How can a binder grip a surface where greasy side chains sit among acidic ones? The target, an HK97 gp10 family phage protein from a Thermoprotei archaeon, poses this problem across a patch of strands and loops. Covering its valines also takes water away from nearby aspartates and backbone groups, which then need new partners.

Target sequence: MIKLYRKLGRIALKEFSDIVVDVEYREDRLRIHIVDGSFLDVWFSLTIKGKYAYHWERRFINGTVYRWDNARHEKWRSIGTYPHHFHEGTREKVKPFYAAKSPEDNFRKVLKYIRNYLSSRK

Starting nanobody: EVQLVESGGGLVQAGGSLRLSCAASGSTSNRLAQRWYRQAPGKQRELVASITRRGNTYYVDSVKGRFTISRDNAENTLYLQMNSLKPEDTAVYYCWDLIKQGGLREYWGQGTQVTVSS

Predicted starting complex, target first:
């Protein structure tokens, strides 16, 4: 798991240097510090194979949170990509998440979303 | 230990300009980002502008096109050029450094008052 987090950290620093300030390797997750003062936390389960969460924290900025995860909540069973889903801005606004095969490509999808979000709000 | 001192604040008429400076002293090797924040009376502190060590900038919508963040690494000084000032820009302005010293360390200046009269 530590090897995967370091690989993702290198992707963030190399491919997303326009929006990434630095990366922080915490004991249980990777934190990506974003240019607008927000952060993205990346977490992979050590006990449940393939379980993940990407949590973009913006509550301190404008009261919003963006979260991509595959937690199996009955509430989201009707989403076409279940268990994969995306909370857009609030916990209650849920959309499909078309997850990639690799954690690296999922991470890139998430960072591309953030890059586009920050560019659109120019 | 890093100390940040802002200067260049003051009273200015709407439509005017000011340039804020933030002089840093102490060990600033491994600086990752620098920012300007502001706080108006009764409001929470908000980001104004950010610059990364690679020179990538970010501005909040309310100041974009009017404010420019820049720095002089040789003088260890951060700048905020503020043009087309509005009464809504009235606040205490703070500079901020993020420096990697084992872990991530934040440093704040004391603040400088900017007052924009209508």
């Amino acid at each position: 798991m530590i090897k995967l987090y370091r690989k993702l950290g290198r992707i963030a620093l190399k491919e997303f240097s326009d929006i990434v300030v630095d990366v922080e390797y915490r004991e249980d997750r990777l934190r990506i510090h974003i240019v607008d003062g927000s952060f993205l936390d990346v977490w992979f389960s050590l006990t449940i194979k393939g379980k993940y969460a990407y949590h973009w924290e913006r509550r301190f900025i404008n009261g919003t949170v963006y979260r991509w995860d595959n937690a199996r909540h009955e509430k989201w069973r009707s989403i076409g990509t279940y268990p994969h889903h995306f909370h857009e801005g609030t916990r209650e606004k849920v959309k499909p998440f078309y997850a990639a095969k690799s954690p690296e490509d999922n991470f890139r999808k998430v960072l591309k979303y953030i890059r586009n979000y920050l560019s659109s709000r120019k | 230990e890093v100390q940040l001192v802002e200067s260049g604040g003051g009273l200015v008429q709407a439509g005017g300009s000011l340039r804020l400076s933030c002089a840093a002293s102490g060990s600033t090797s491994n600086r990752l980002a620098q920012r300007w924040y502001r706080q108006a009376p009764g409001k929470q502190r908000e980001l104004v502008a950010s610059i990364t060590r690679r020179g990538n900038t970010y501005y909040v919508d309310s100041v974009k096109g009017r404010f420019t963040i820049s720095r002089d690494n040789a003088e260890n000084t951060l700048y905020l050029q503020m043009n087309s000032l509005k009464p809504e820009d009235t606040a205490v302005y703070y500079c901020w450094d993020l420096i990697k010293q084992g872990g991530l360390r934040e440093y704040w200046g004391q603040g400088t008052q900017v007052t924009v009269s209508s």

All structures and binding effects here come from computer prediction, not from experiments. Residues are numbered sequentially along each chain, without an antibody numbering scheme. Every mutation is in the binder, and each design is built on and compared with the best so far, called the reference.

## Design 1: CDR1 and CDR3 leucines

Binder L32 rests against target D22, and binder L104 against target H33. What does L32I/L104A do?

Result: The design ranks lower, so the starting nanobody remains the reference. No reliable binding pose emerges. Branching near the backbone at 32 or lost surface at 104 could be responsible.

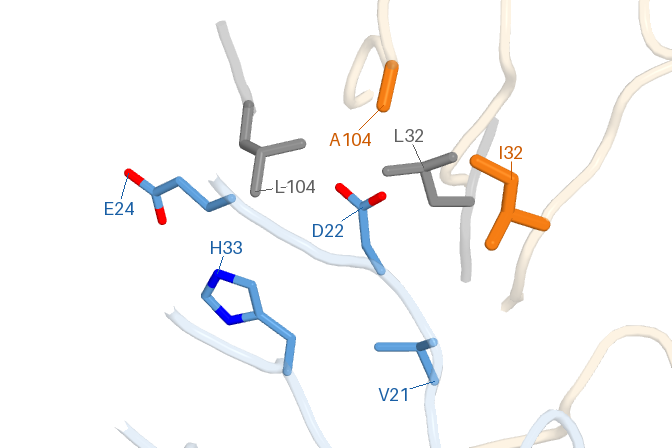
L32I/L104A near target V21, D22, E24 and H33, with old side chains in gray, new ones in orange and target residues in blue. Throughout, dashed lines are the polar contacts of just the one model drawn; the text follows the consensus of the predictions, so the two can differ.

## Design 2: Positions 56 and 105

Binder N56 hydrogen-bonds to the backbone of target S17 and touches target D18, while binder R105 has no steady contact. How does N56R/R105E fare?

Result: Predicted affinity is lower, and both mutations are dropped. The nanobody cannot be placed with confidence, so contacts do not reveal which charge change matters.

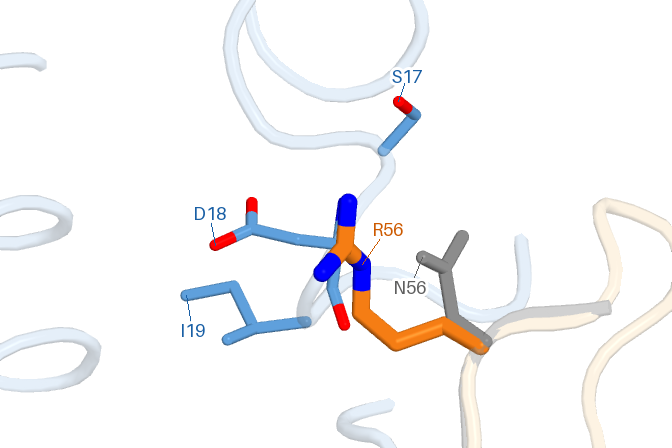
N56R laid onto the earlier pose, beside target S17, D18 and I19.

## Design 3: A ring at 56

What if N56F gives up binder N56's hydrogen bond to the target's S17 backbone for an aromatic ring?

Result: This design is predicted to bind better and becomes the reference. F56 lies against target S17 and D18, and binder R54 gains a hydrogen bond to that serine. Broader coverage of the loop, along with the new bond, probably outweighs the loss.

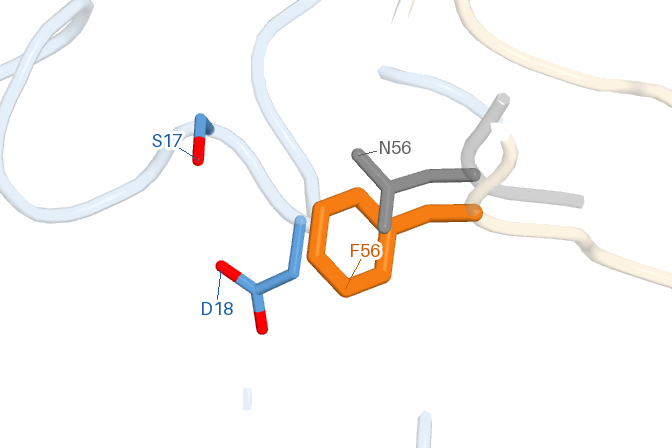
N56F beside target S17 and D18.

## Design 4: Threonine at 35

In CDR1, R35 hydrogen-bonds to the backbone of target I34. What follows from R35T?

Result: The predicted effect is strongly negative, and R35 stays. No dependable pose is found. Threonine can form hydrogen bonds but is probably too short to reach this partner.

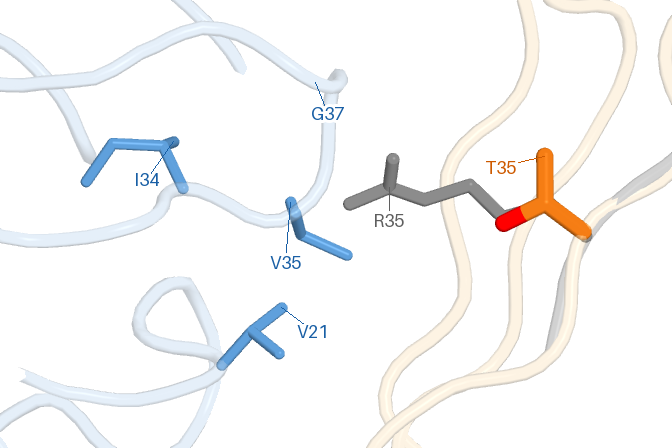
R35T overlaid on the earlier pose, with target V21, I34, V35 and G37.

## Design 5: Two CDR3 positions

Binder K100 forms a salt bridge with target D22, and binder L104 touches target H33. Where does K100R/L104I rank?

Result: It ranks lower and is set aside. R100 keeps the bridge and adds a hydrogen bond to the target's V23 backbone, while binder K64 bonds to the backbone of target K122. I104 only grazes target D22 and H33, so looser packing may outweigh the added bonds.

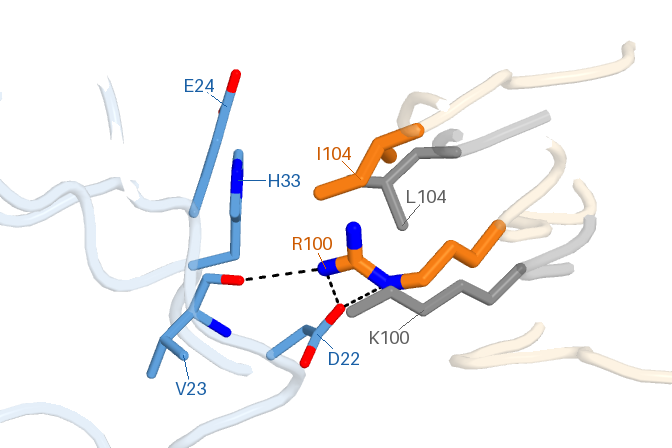
K100R/L104I with target D22, V23, E24 and H33.

## Design 6: Glutamate at 50

In CDR2, S50 sits against target V35 and hydrogen-bonds to its backbone. What does S50E bring?

Result: Predicted affinity is much lower, so the reference holds. The pose is uncertain. A longer, acidic side chain may crowd this spot and be repelled by nearby target D36.

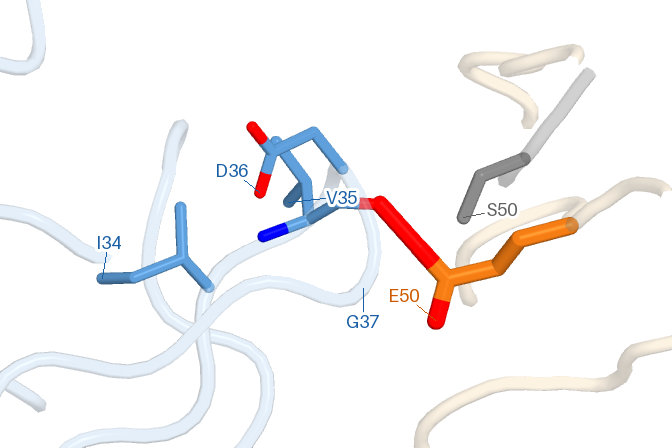
S50E near target I34, V35, D36 and G37.

## Design 7: Positions 32 and 50

Binder L32 touches target D22, and binder S50 bonds to the backbone of target V35. How does L32A/S50N compare?

Result: It ranks higher, and both mutations carry forward. A32 still touches D22, and N50 rests on V35 without the backbone bond. Binder R53 gains a salt bridge with target D22, binder L104 now touches that aspartate, and binder T52 loses contact with target V35. The smaller alanine may make room around D22, but neither mutation can be credited alone.

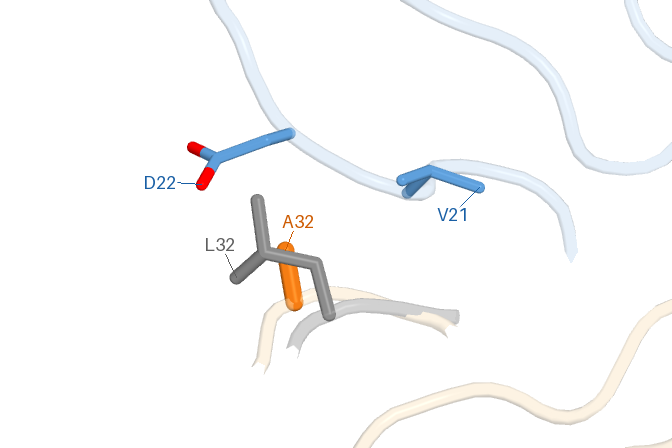
L32A beside target V21 and D22.

## Design 8: Proline at 53

With R53 of CDR2 now bridging to target D22, what is the effect of R53P?

Result: The mutation is expected to hurt greatly and is discarded. No convincing complex is modelled. Proline removes the positive charge and constrains the backbone, so it may cost both the bridge and the loop's shape.

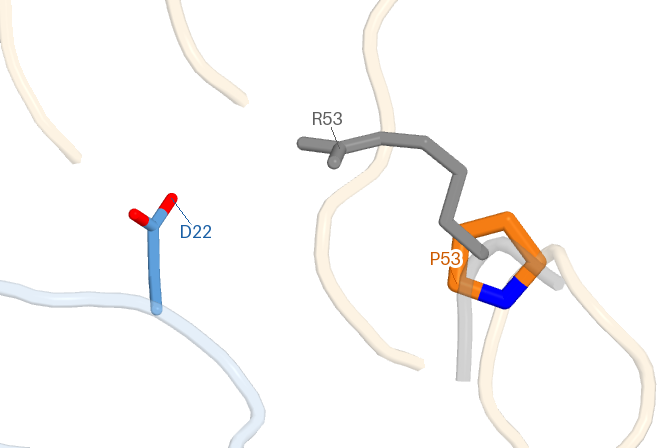
R53P with target D22.

## Design 9: Arginines 35 and 54

Binder R35 hydrogen-bonds to the target's I34 backbone, and binder R54 to target S17. What happens with R35H/R54N?

Result: The design ranks far lower, and both arginines remain. Its placement is unresolved. Histidine, like threonine, may lack the reach needed at 35, though R54N could contribute.

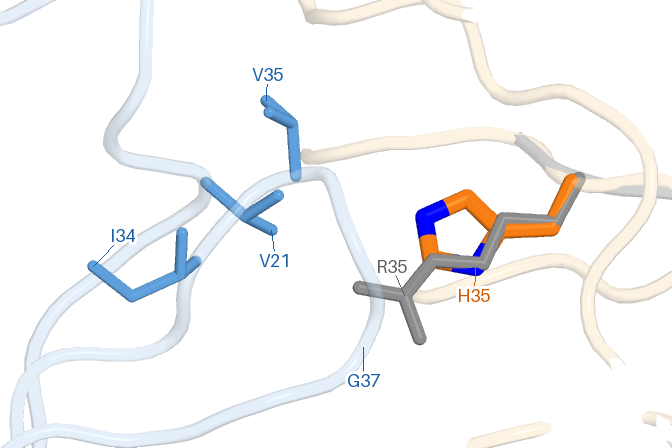
R35H laid onto the earlier pose, near target V21, I34, V35 and G37.

## Design 10: Two CDR2 positions

Binder N50 contacts target V35, while binder F56 covers target S17 and D18. How does N50M/F56K do?

Result: It is predicted to bind much worse, leaving the reference unchanged. There is no trustworthy pose. Methionine may be too long for its space, or lysine may cover the target's loop less well than a ring.

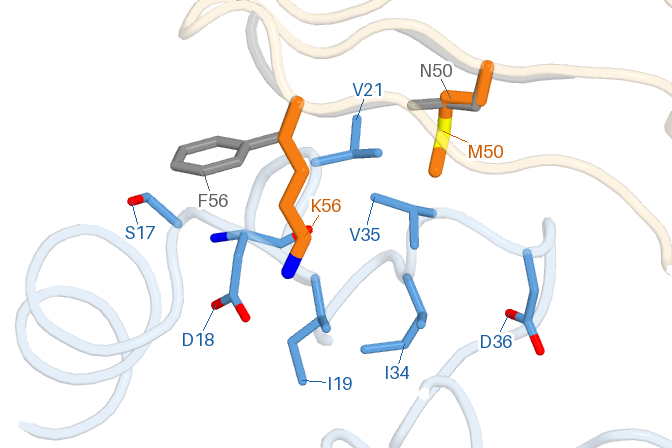
N50M/F56K overlaid on the earlier pose, with target residues including S17, D18, V35 and D36.

## Design 11: Asparagine at 104

Binder L104 leans on target D22. What if L104N puts a polar side chain of similar size there?

Result: Predicted affinity is far lower, so leucine stays. N104 hydrogen-bonds to D22 and binder K64 to the backbone of target R121, but binder R53 loses its salt bridge. A neutral bond to the aspartate may be displacing a more valuable charged one.

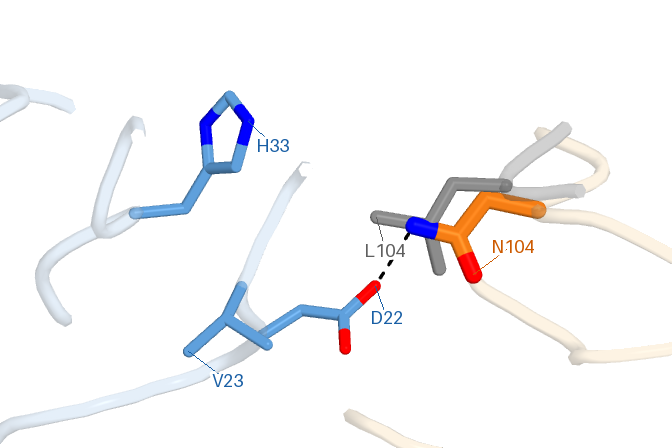
L104N among target D22, V23 and H33.

## Design 12: Positions 56 and 104

Binder F56 lies on target S17 and D18, and binder L104 on target D22. What does F56N/L104R change?

Result: The ranking is about level, and the reference is kept. N56 touches only D18. R104 forms a salt bridge with D22, touches target E24 and H33, and hydrogen-bonds to the histidine. Binder L98 also meets D22, while binder R53 loses its bridge. Unlike asparagine, arginine at 104 replaces that charge pair, and its added contacts may offset the missing ring.

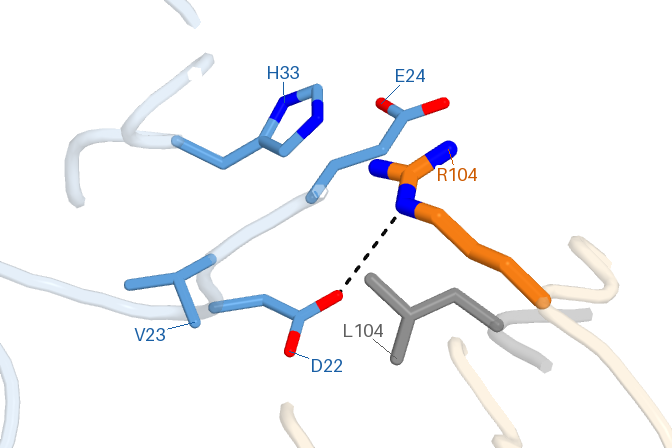
L104R with target D22, V23, E24 and H33.

## Design 13: Arginine at 100

Binder K100 pairs its charge with target D22. How does K100R fare by itself?

Result: The predicted effect is positive, making this the new reference. R100 keeps the salt bridge and hydrogen-bonds to the target's V23 backbone, and binder L104 gains contact with target E24. Arginine's broad tip probably serves both partners at once. This points to L104I as the liability in design 5, although the surrounding sequence differs.

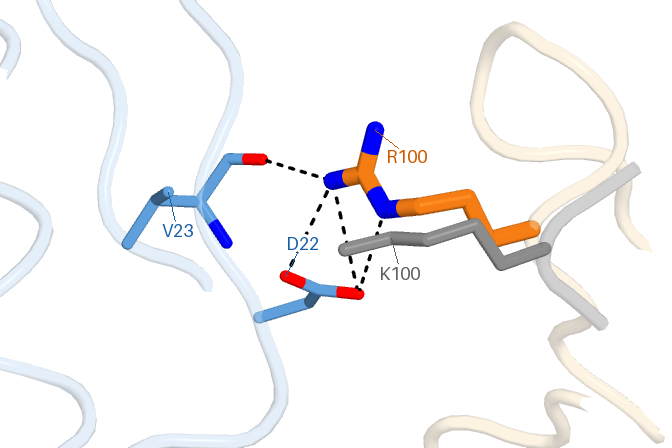
K100R beside target D22 and V23.

## Design 14: Histidine at 58

In CDR2, Y58 lies across target V35 and D36. What comes of Y58H?

Result: The design is predicted to bind worse, and tyrosine is retained. H58 touches the same residues, and binder K64 gains a hydrogen bond to the target's R121 backbone. These contacts do not explain the drop, though the smaller ring may bury less surface.

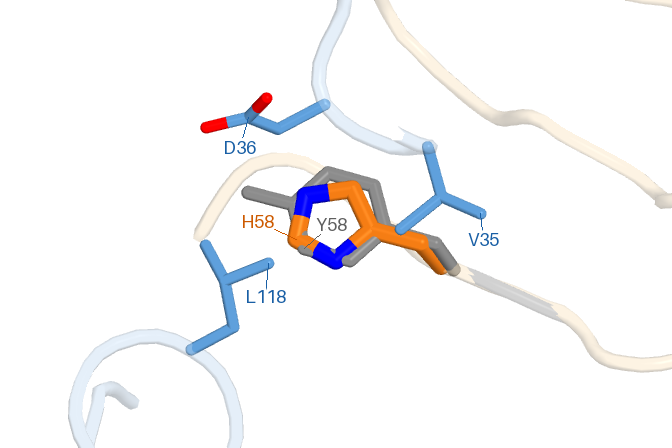
Y58H near target V35, D36 and L118.

## Design 15: Tyrosine at 32, aspartate at 50

Binder A32 meets target D22, and binder N50 meets target V35. Where does A32Y/N50D land?

Result: It ranks far lower, and neither mutation is kept. No pose is well supported. Tyrosine may crowd the residues around D22, and aspartate may be repelled by target D36, as suggested for S50E.

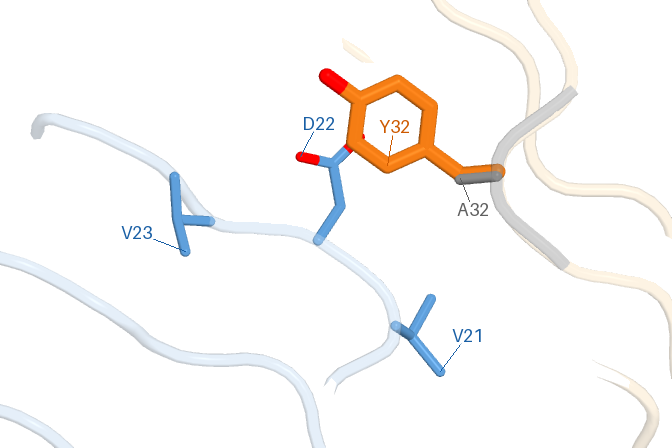
A32Y laid onto the earlier pose, beside target V21, D22 and V23.

## Design 16: Valine at 32

What happens when A32V adds two methyl groups to the binder alanine that touches target D22?

Result: The mutation is expected to hurt substantially, so A32 remains. V32 still touches D22, and binder L104 gains contact with target H33, leaving no obvious cause. Since leucine is accommodated in earlier references, the trouble may be branching next to the backbone, which valine shares with design 1's isoleucine.

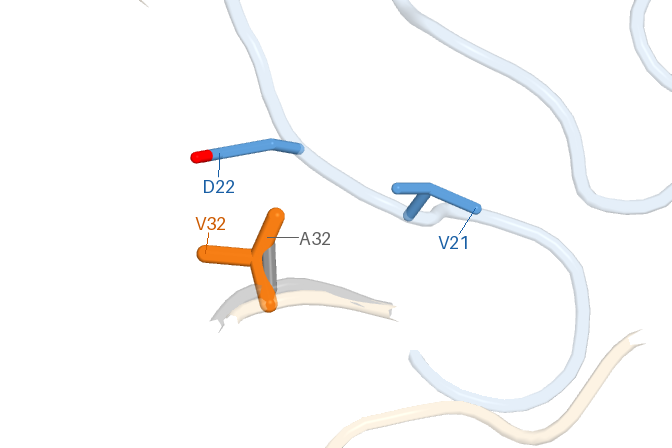
A32V with target V21 and D22.

## Design 17: Histidine at 50

Binder N50 sits against target V35. What is the effect of N50H?

Result: Predicted affinity is much lower, and asparagine stays. The binding geometry is uncertain. A rigid ring may be too bulky for a spot that accepts serine and asparagine.

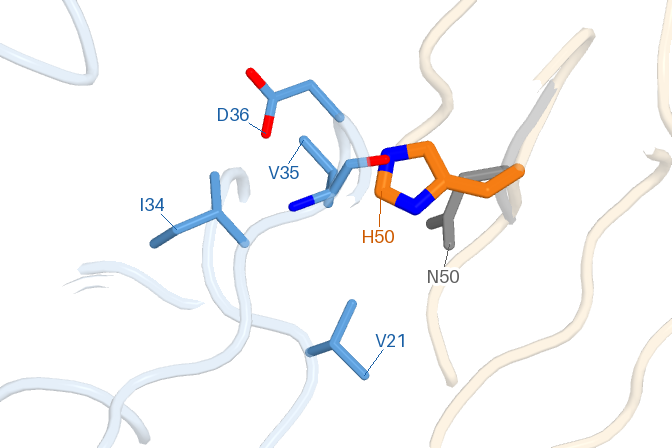
N50H overlaid on the earlier pose, near target V21, I34, V35 and D36.

## What does this target want from a binder?

The best overall is design 13, which carries L32A/S50N/N56F/K100R. It has a confidently modelled interface and is predicted to bind far better than the starting nanobody.

Final sequence: EVQLVESGGGLVQAGGSLRLSCAASGSTSNRAAQRWYRQAPGKQRELVANITRRGFTYYVDSVKGRFTISRDNAENTLYLQMNSLKPEDTAVYYCWDLIRQGGLREYWGQGTQVTVSS

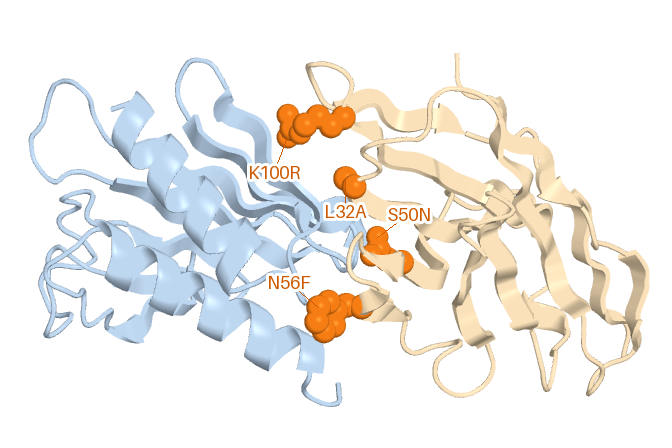
The final complex, with the target in pale blue, the binder in pale orange and side chains that differ from the start as orange spheres.

The predictions favor positive charge around target D22, supplied by binder R53 and R100, with R100 also reaching the target's V23 backbone. Beside them they favor a small alanine at binder position 32 and leucine at 104, where arginine is a possible alternative.

Along target I34 to D36, they favor the binder's long R35 for its backbone bond, a compact, neutral polar residue at 50, and tyrosine at 58. At target S17 and D18, they favor binder F56's ring, with R54 providing a hydrogen bond. Binder A33 and L47 touch target V21 and D36 respectively, but alternatives there are untested.

The predictions disfavor a shorter residue at binder position 35, proline at 53, histidine at 58, asparagine at 104, branching near the backbone at 32, and acidic or bulky residues at 50. An added hydrogen bond is no guarantee of higher predicted affinity, especially when a salt bridge or close packing is lost with it.